Interviewer: The target is a bacterial Smr domain-containing protein: MAKLALDLHDIYNRGAAIESELNRVISQAVANKISVVEIIPGKGSGQLKKHVLRFLAQPEIKKLYHRLEKDDKNFGRIFVHFRF

The starting binder is a nanobody: EVQLVESGGGLVQPGGSLRLSCAASRFTIRDYFMYWVRQAPGKGLEWVSEITPVLNLKKYPDSVKGRFTISRDNAKNTLYLQMNSLRPEDTAVYYCAASRTDPPFGSSGLNFDYRGQGTLVTVSS

A model of the two together, with the target as the first chain:
Amino acid sequence: MAKLALDLHDIYNRGAAIESELNRVISQAVANKISVVEIIPGKGSGQLKKHVLRFLAQPEIKKLYHRLEKDDKNFGRIFVHFRF
Amino acid sequence: EVQLVESGGGLVQPGGSLRLSCAASRFTIRDYFMYWVRQAPGKGLEWVSEITPVLNLKKYPDSVKGRFTISRDNAKNTLYLQMNSLRPEDTAVYYCAASRTDPPFGSSGLNFDYRGQGTLVTVSS
Repeated sequence: MAKLALDLHDIYNRGAAIESELNRVISQAVANKISVVEIIPGKGSGQLKKHVLRFLAQPEIKKLYHRLEKDDKNFGRIFVHFRF
Repeated sequence: EVQLVESGGGLVQPGGSLRLSCAASRFTIRDYFMYWVRQAPGKGLEWVSEITPVLNLKKYPDSVKGRFTISRDNAKNTLYLQMNSLRPEDTAVYYCAASRTDPPFGSSGLNFDYRGQGTLVTVSS
């Protein structure tokens, strides 16, 4: 079905904003039964990608999706796959 | 037809408190982004609170942060706004609103799937 994308490169140094945006995109995906969320942490030291992975590893978030797919070739994208 | 019906408005002194309620019918608020927005006389709509579906993340602009609290009761299909430490500048018609998607704040307008008719809050001595 439809995909959602979240591009984080414009807010990479604002941790509270990152948490809020990740929460919002996951909430929207579950509420609207969107099967895939693409998270684009951008290129850099990998700190933002680590932050995203820590967020996704939280038990309350982890229970909401089926699996993660990582594409290191393309801005270190993370695809969050849901099963409804 | 879908309805959002606000209640709980009224006249209150500065420093006072009010709790607004928004009863929803013919849709389930659990699955929606729910909002309180307000319109002061002669002004446009101002966003004052949001609660996300599923994860219940609550957001507020700086103007009300620490004074207002949004909550929802999914069993009663009702949204609430607790307003404390009210100020004269909080005087407005308060609307409950719902959106299936997260609308961008800062675009040309706040577009909601549903909005109620509002309840008047007046903060005056």

Designer: All structures and binding effects here are computed, not measured.

Interviewer: What is the verdict on F to L at position 33, in the binder's CDR1?

Designer: Detrimental, by prediction. F33 rests against target Q28, and the leucine variant has no reliable placement. The broad aromatic face may matter.

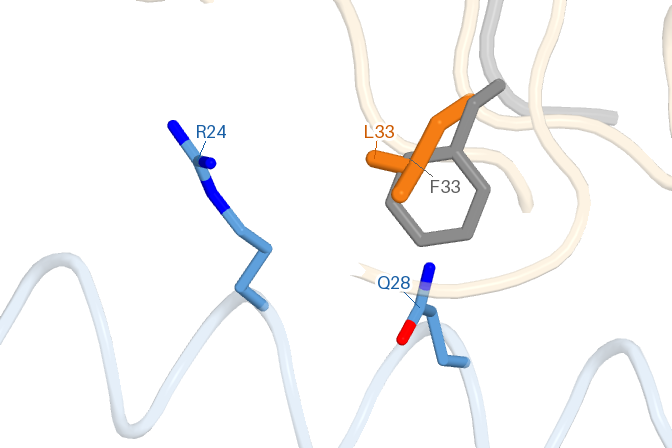
F to L at position 33, with the old side chain gray, the new one orange and target R24 and Q28 blue. Dashes in these pictures mark polar contacts in a single prediction; the text follows the consensus of the predictions, so the two can differ.

Interviewer: Would it bind better or worse after R to Y at position 100, in CDR3?

Designer: Worse, the prediction says. R100 touches target N32 and hydrogen-bonds to it through both backbone and side chain. Tyrosine probably cannot reproduce that arrangement, though its position is uncertain.

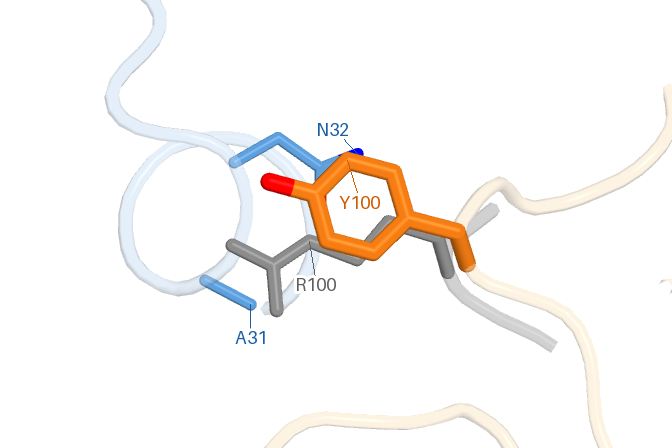
R to Y at position 100, beside target A31 and N32.

Interviewer: Does L to H at position 55, in CDR2, strengthen or weaken the complex?

Designer: It is predicted to weaken it. L55 lies against target N23, I61 and L64. The variant has no dependable structure, but polar histidine plausibly suits this largely greasy patch less well.

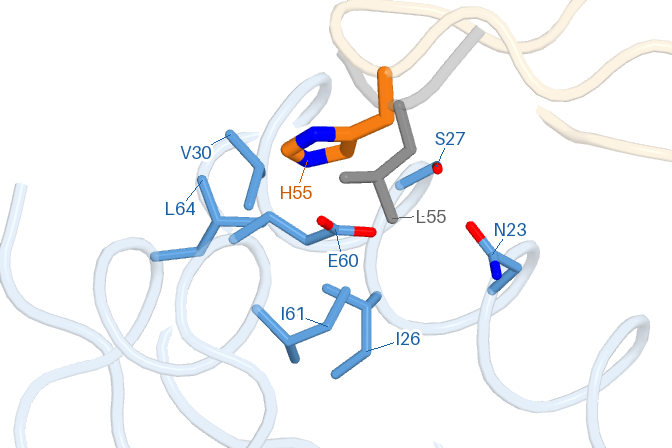
L to H at position 55, overlaid on the incumbent's pose near target N23, I61 and L64.

Interviewer: Your verdict on F to K at position 33 with V to I at position 54?

Designer: Computed to be detrimental. In the incumbent, F33 meets target Q28, while V54 in CDR2 meets target V30 and L64. Losing the ring or crowding the valine's site could be responsible, and there is no trustworthy pose to consult.

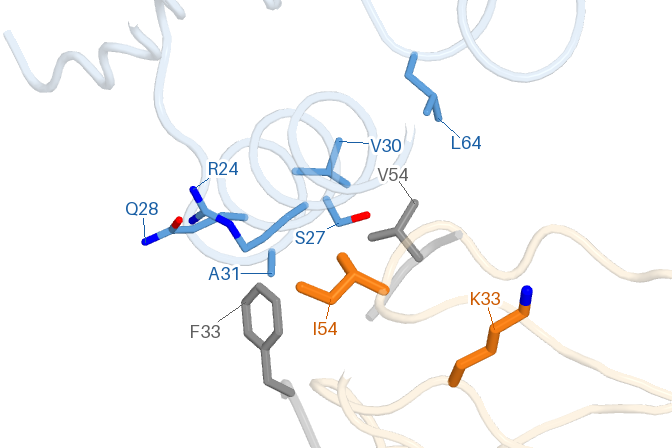
F to K at position 33 and V to I at position 54, with target Q28, V30 and L64.

Interviewer: Better or worse with V to F at position 54 and D to Q at position 102?

Designer: Worse, as modelled. Phenylalanine adds bulk beside target V30 and L64, and glutamine removes the charge behind the salt bridge from CDR3's D102 to target R24. The binding geometry is unresolved, and neither change can be blamed alone.

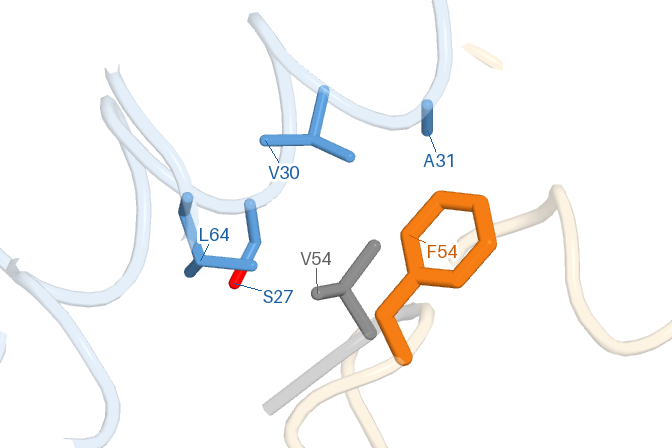
V to F at position 54, overlaid on the incumbent's pose near target V30 and L64.

Interviewer: Does T to D at position 101 strengthen or weaken things?

Designer: It weakens the predicted complex, so the starting design is still the incumbent. T101 leans on target Q28. A carboxylate may be costly to shield from water there, although the variant cannot be placed with confidence.

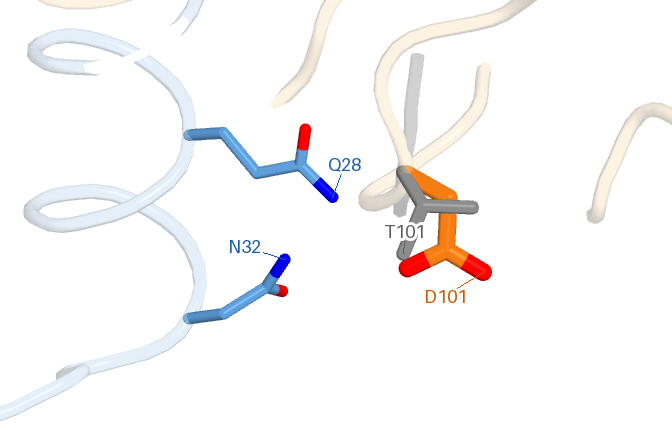
T to D at position 101, beside target Q28 and N32.

Interviewer: And the verdict on D to P at position 102?

Designer: Beneficial in the prediction, and it is carried forward. Proline gives up the salt bridge to target R24 and the backbone hydrogen bond to target Q28, but nestles against both residues. Binder F105 gains contact with target A17 and E21, while binder R100 loses its packing against target N32. Proline may stiffen CDR3 in a useful shape.

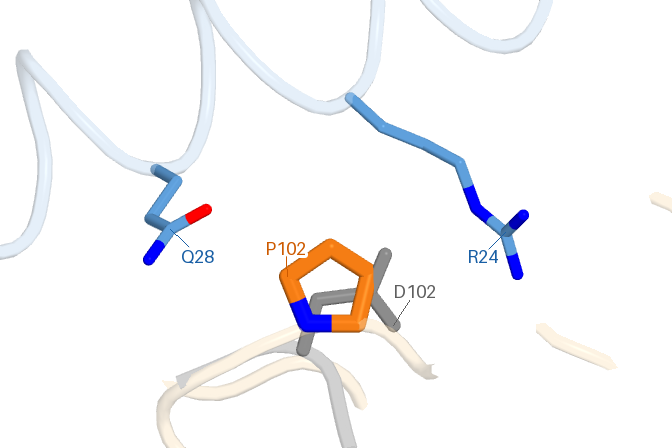
D to P at position 102, beside target R24 and Q28.

Interviewer: Would that incumbent bind better or worse after F to N at position 33?

Designer: Far worse, by prediction, with no settled pose. F33 now covers both target R24 and Q28, which a small polar amide probably cannot do.

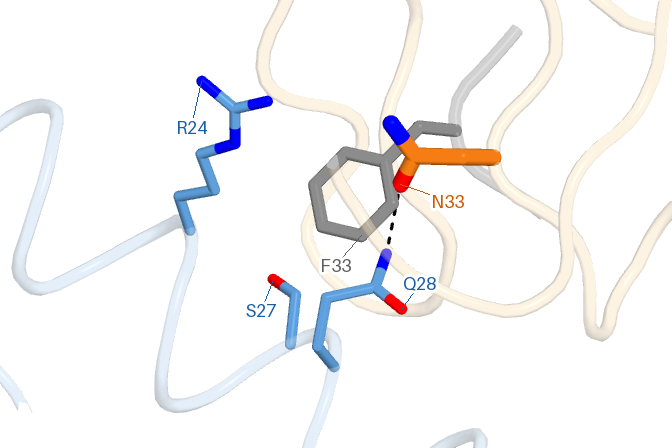
F to N at position 33, with target R24, S27 and Q28.

Interviewer: Do D to N at position 31 and F to R at position 105 strengthen or weaken the complex?

Designer: They strengthen it, as computed, and both stay. Position 31 in CDR1 only grazes target A31 and N32, before and after. In CDR3, F105 lies against target I11, A17 and E21; arginine keeps the I11 contact and forms a salt bridge with D10 in the same target loop. Binder L55 also gains packing with target I26, and binder L57 with target S20. The charge pair is an appealing explanation, but this round does not isolate it.

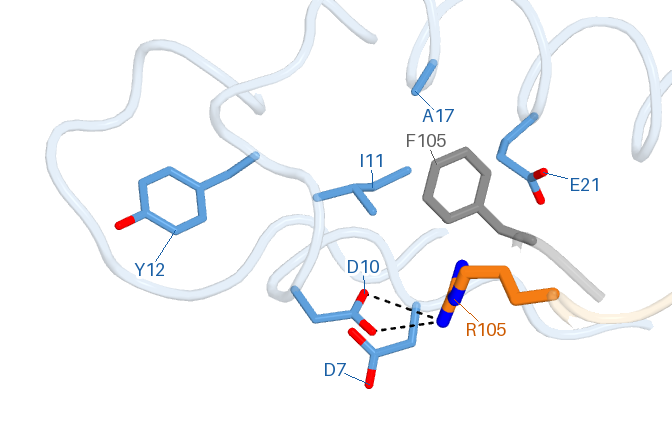
F to R at position 105, with target D10, I11, A17 and E21.

Interviewer: What is the verdict on N to H at position 31?

Designer: Predicted to be detrimental. Either residue just brushes target A31 and N32. Binder V54 loses contact with target S27, but the local contacts do not explain the result.

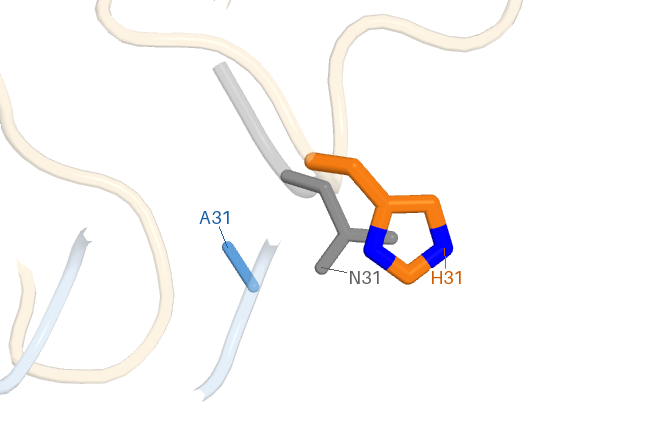
N to H at position 31, beside target A31.

Interviewer: Better or worse after V to Y at position 54?

Designer: Expect much worse binding. V54 is tucked among target S27, V30, A31 and L64, all on helices. Tyrosine yields no convincing pose and is probably too large. The earlier isoleucine and phenylalanine variants fit that reading, though each carries a second change.

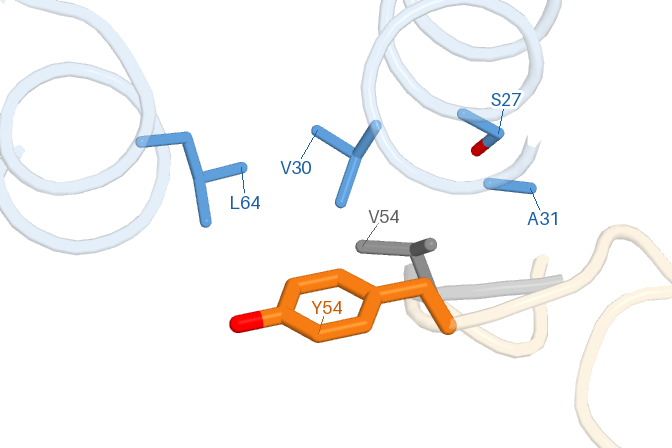
V to Y at position 54, among target S27, V30, A31 and L64.

Interviewer: Does R to L at position 105 strengthen or weaken the complex?

Designer: It weakens it in the prediction. Leucine touches target I11 and E21 but loses the salt bridge to target D10, and binder L55 loses contact with target I26. This acidic neighbourhood seems to reward positive charge beyond packing alone.

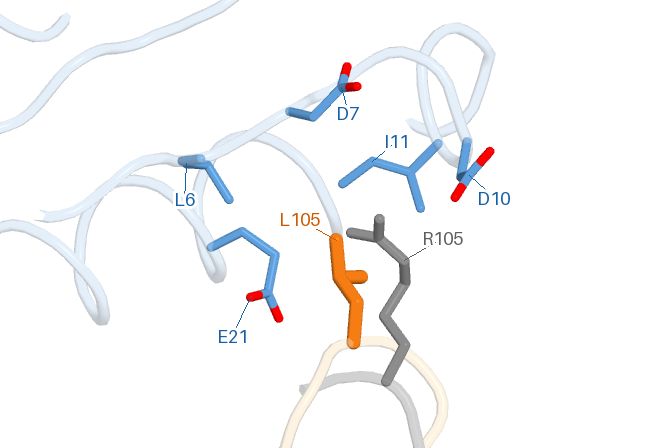
R to L at position 105, with target D10, I11 and E21.

Interviewer: Your verdict on L to Y at position 57, in CDR2?

Designer: Strongly beneficial, as computed, giving a new incumbent. Both side chains lie against target S20 and N23, and binder T52 gains contact with target R24. The ring may cover that helical surface more fully, though the contacts alone do not explain so large a gain.

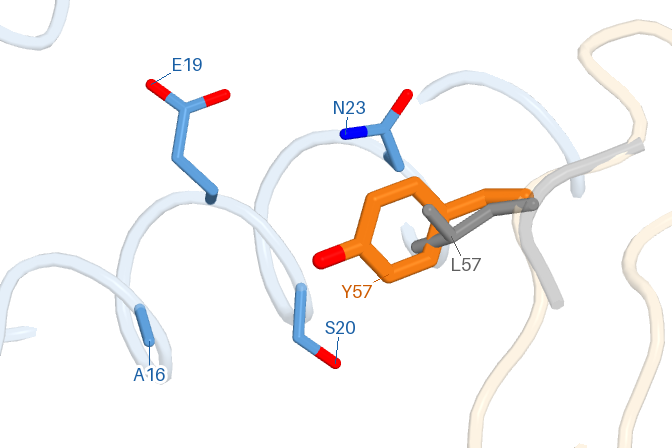
L to Y at position 57, with target A16, E19, S20 and N23.

Interviewer: Better or worse with F to Y at position 33 and Y to L at position 57?

Designer: Far worse, by prediction, and the placement is uncertain. Leucine undoes the favourable change against target S20 and N23, which could suffice. The effect of an added hydroxyl near target R24 and Q28 cannot be separated from that.

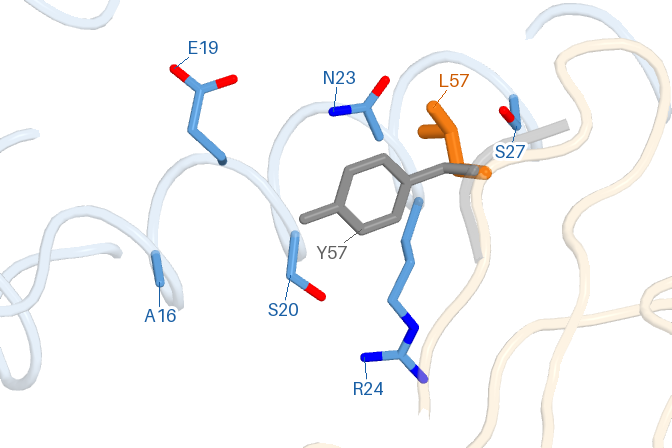
Y to L at position 57, overlaid on the incumbent's pose near target S20 and N23.

Interviewer: Do T to Q at position 52 and R to G at position 100 strengthen or weaken the complex?

Designer: They greatly weaken the modelled complex, leaving no clear pose. Binder T52 touches target R24 and hydrogen-bonds to target S27, while binder R100 hydrogen-bonds to the target's N32 and A31 backbone. Glutamine may be too long, and glycine removes a side chain and may loosen the loop. Either could account for it.

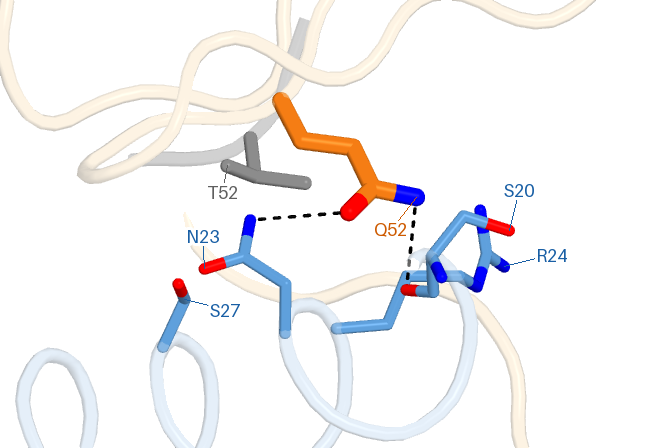
T to Q at position 52, beside target R24 and S27.

Interviewer: What is the verdict on P to N at position 53, in CDR2?

Designer: Severely detrimental, the prediction says. P53 sits against target S27 and A31, and its backbone hydrogen-bonds to that serine. Asparagine gives no reliable arrangement, perhaps because the proline ring holds the loop in shape.

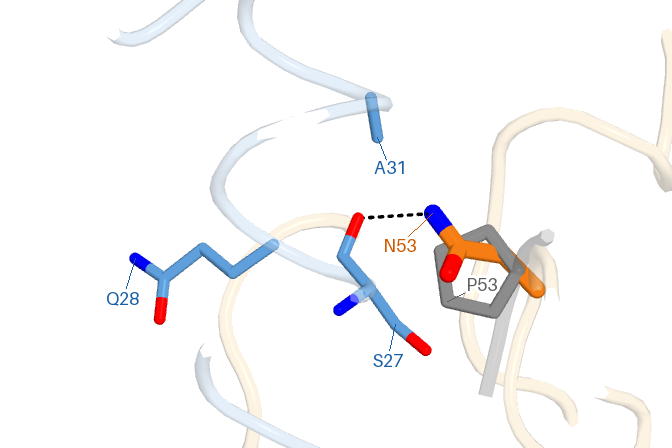
P to N at position 53, with target S27, Q28 and A31.

Interviewer: Which design ranks best overall?

Designer: The one carrying N31, Y57, P102 and R105, predicted to bind far better than the start and with a confidently modelled interface: EVQLVESGGGLVQPGGSLRLSCAASRFTIRNYFMYWVRQAPGKGLEWVSEITPVLNYKKYPDSVKGRFTISRDNAKNTLYLQMNSLRPEDTAVYYCAASRTPPPRGSSGLNFDYRGQGTLVTVSS

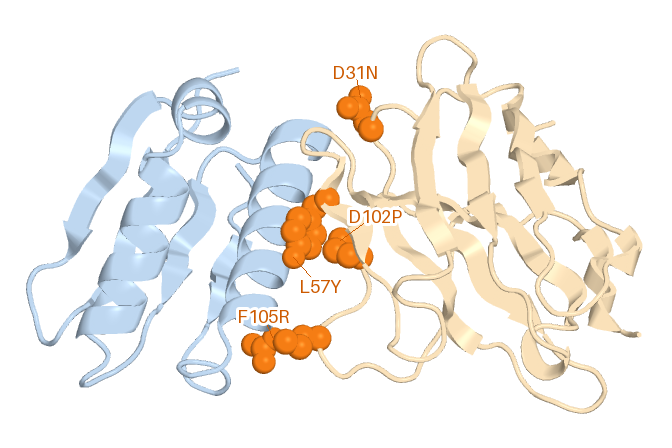
The whole final complex, with the target pale blue, the binder pale orange and side chains that differ from the start as orange spheres.

Interviewer: So what does this target want from a binder?

Designer: The predictions favor close packing along the target helix that bears S20 through N32. That means aromatic rings, with binder F33 over target R24 and Q28 and binder Y57 over target S20 and N23, and prolines at binder positions 53 and 102. The hydrophobic patch around target I26, V30, I61 and L64 suits the binder's compact V54 and nonpolar L55.

Polar contacts complete the modelled interface. Binder R100 hydrogen-bonds to target A31 and N32. Binder R105, in the best design, pairs with target D10 and E21 and hydrogen-bonds to the target's D7 backbone. Binder T52 bonds to target S27 and binder E50 pairs with target R24, though neither is tested alone. At binder position 31, asparagine is preferred to histidine.

The predictions argue against losing the ring at binder position 33, adding bulk at 54, putting histidine at 55 or aspartate at 101, and giving up the arginine at 100 or 105. They also suggest that a salt bridge is not always worth keeping: at 102, proline outranks the aspartate that makes one.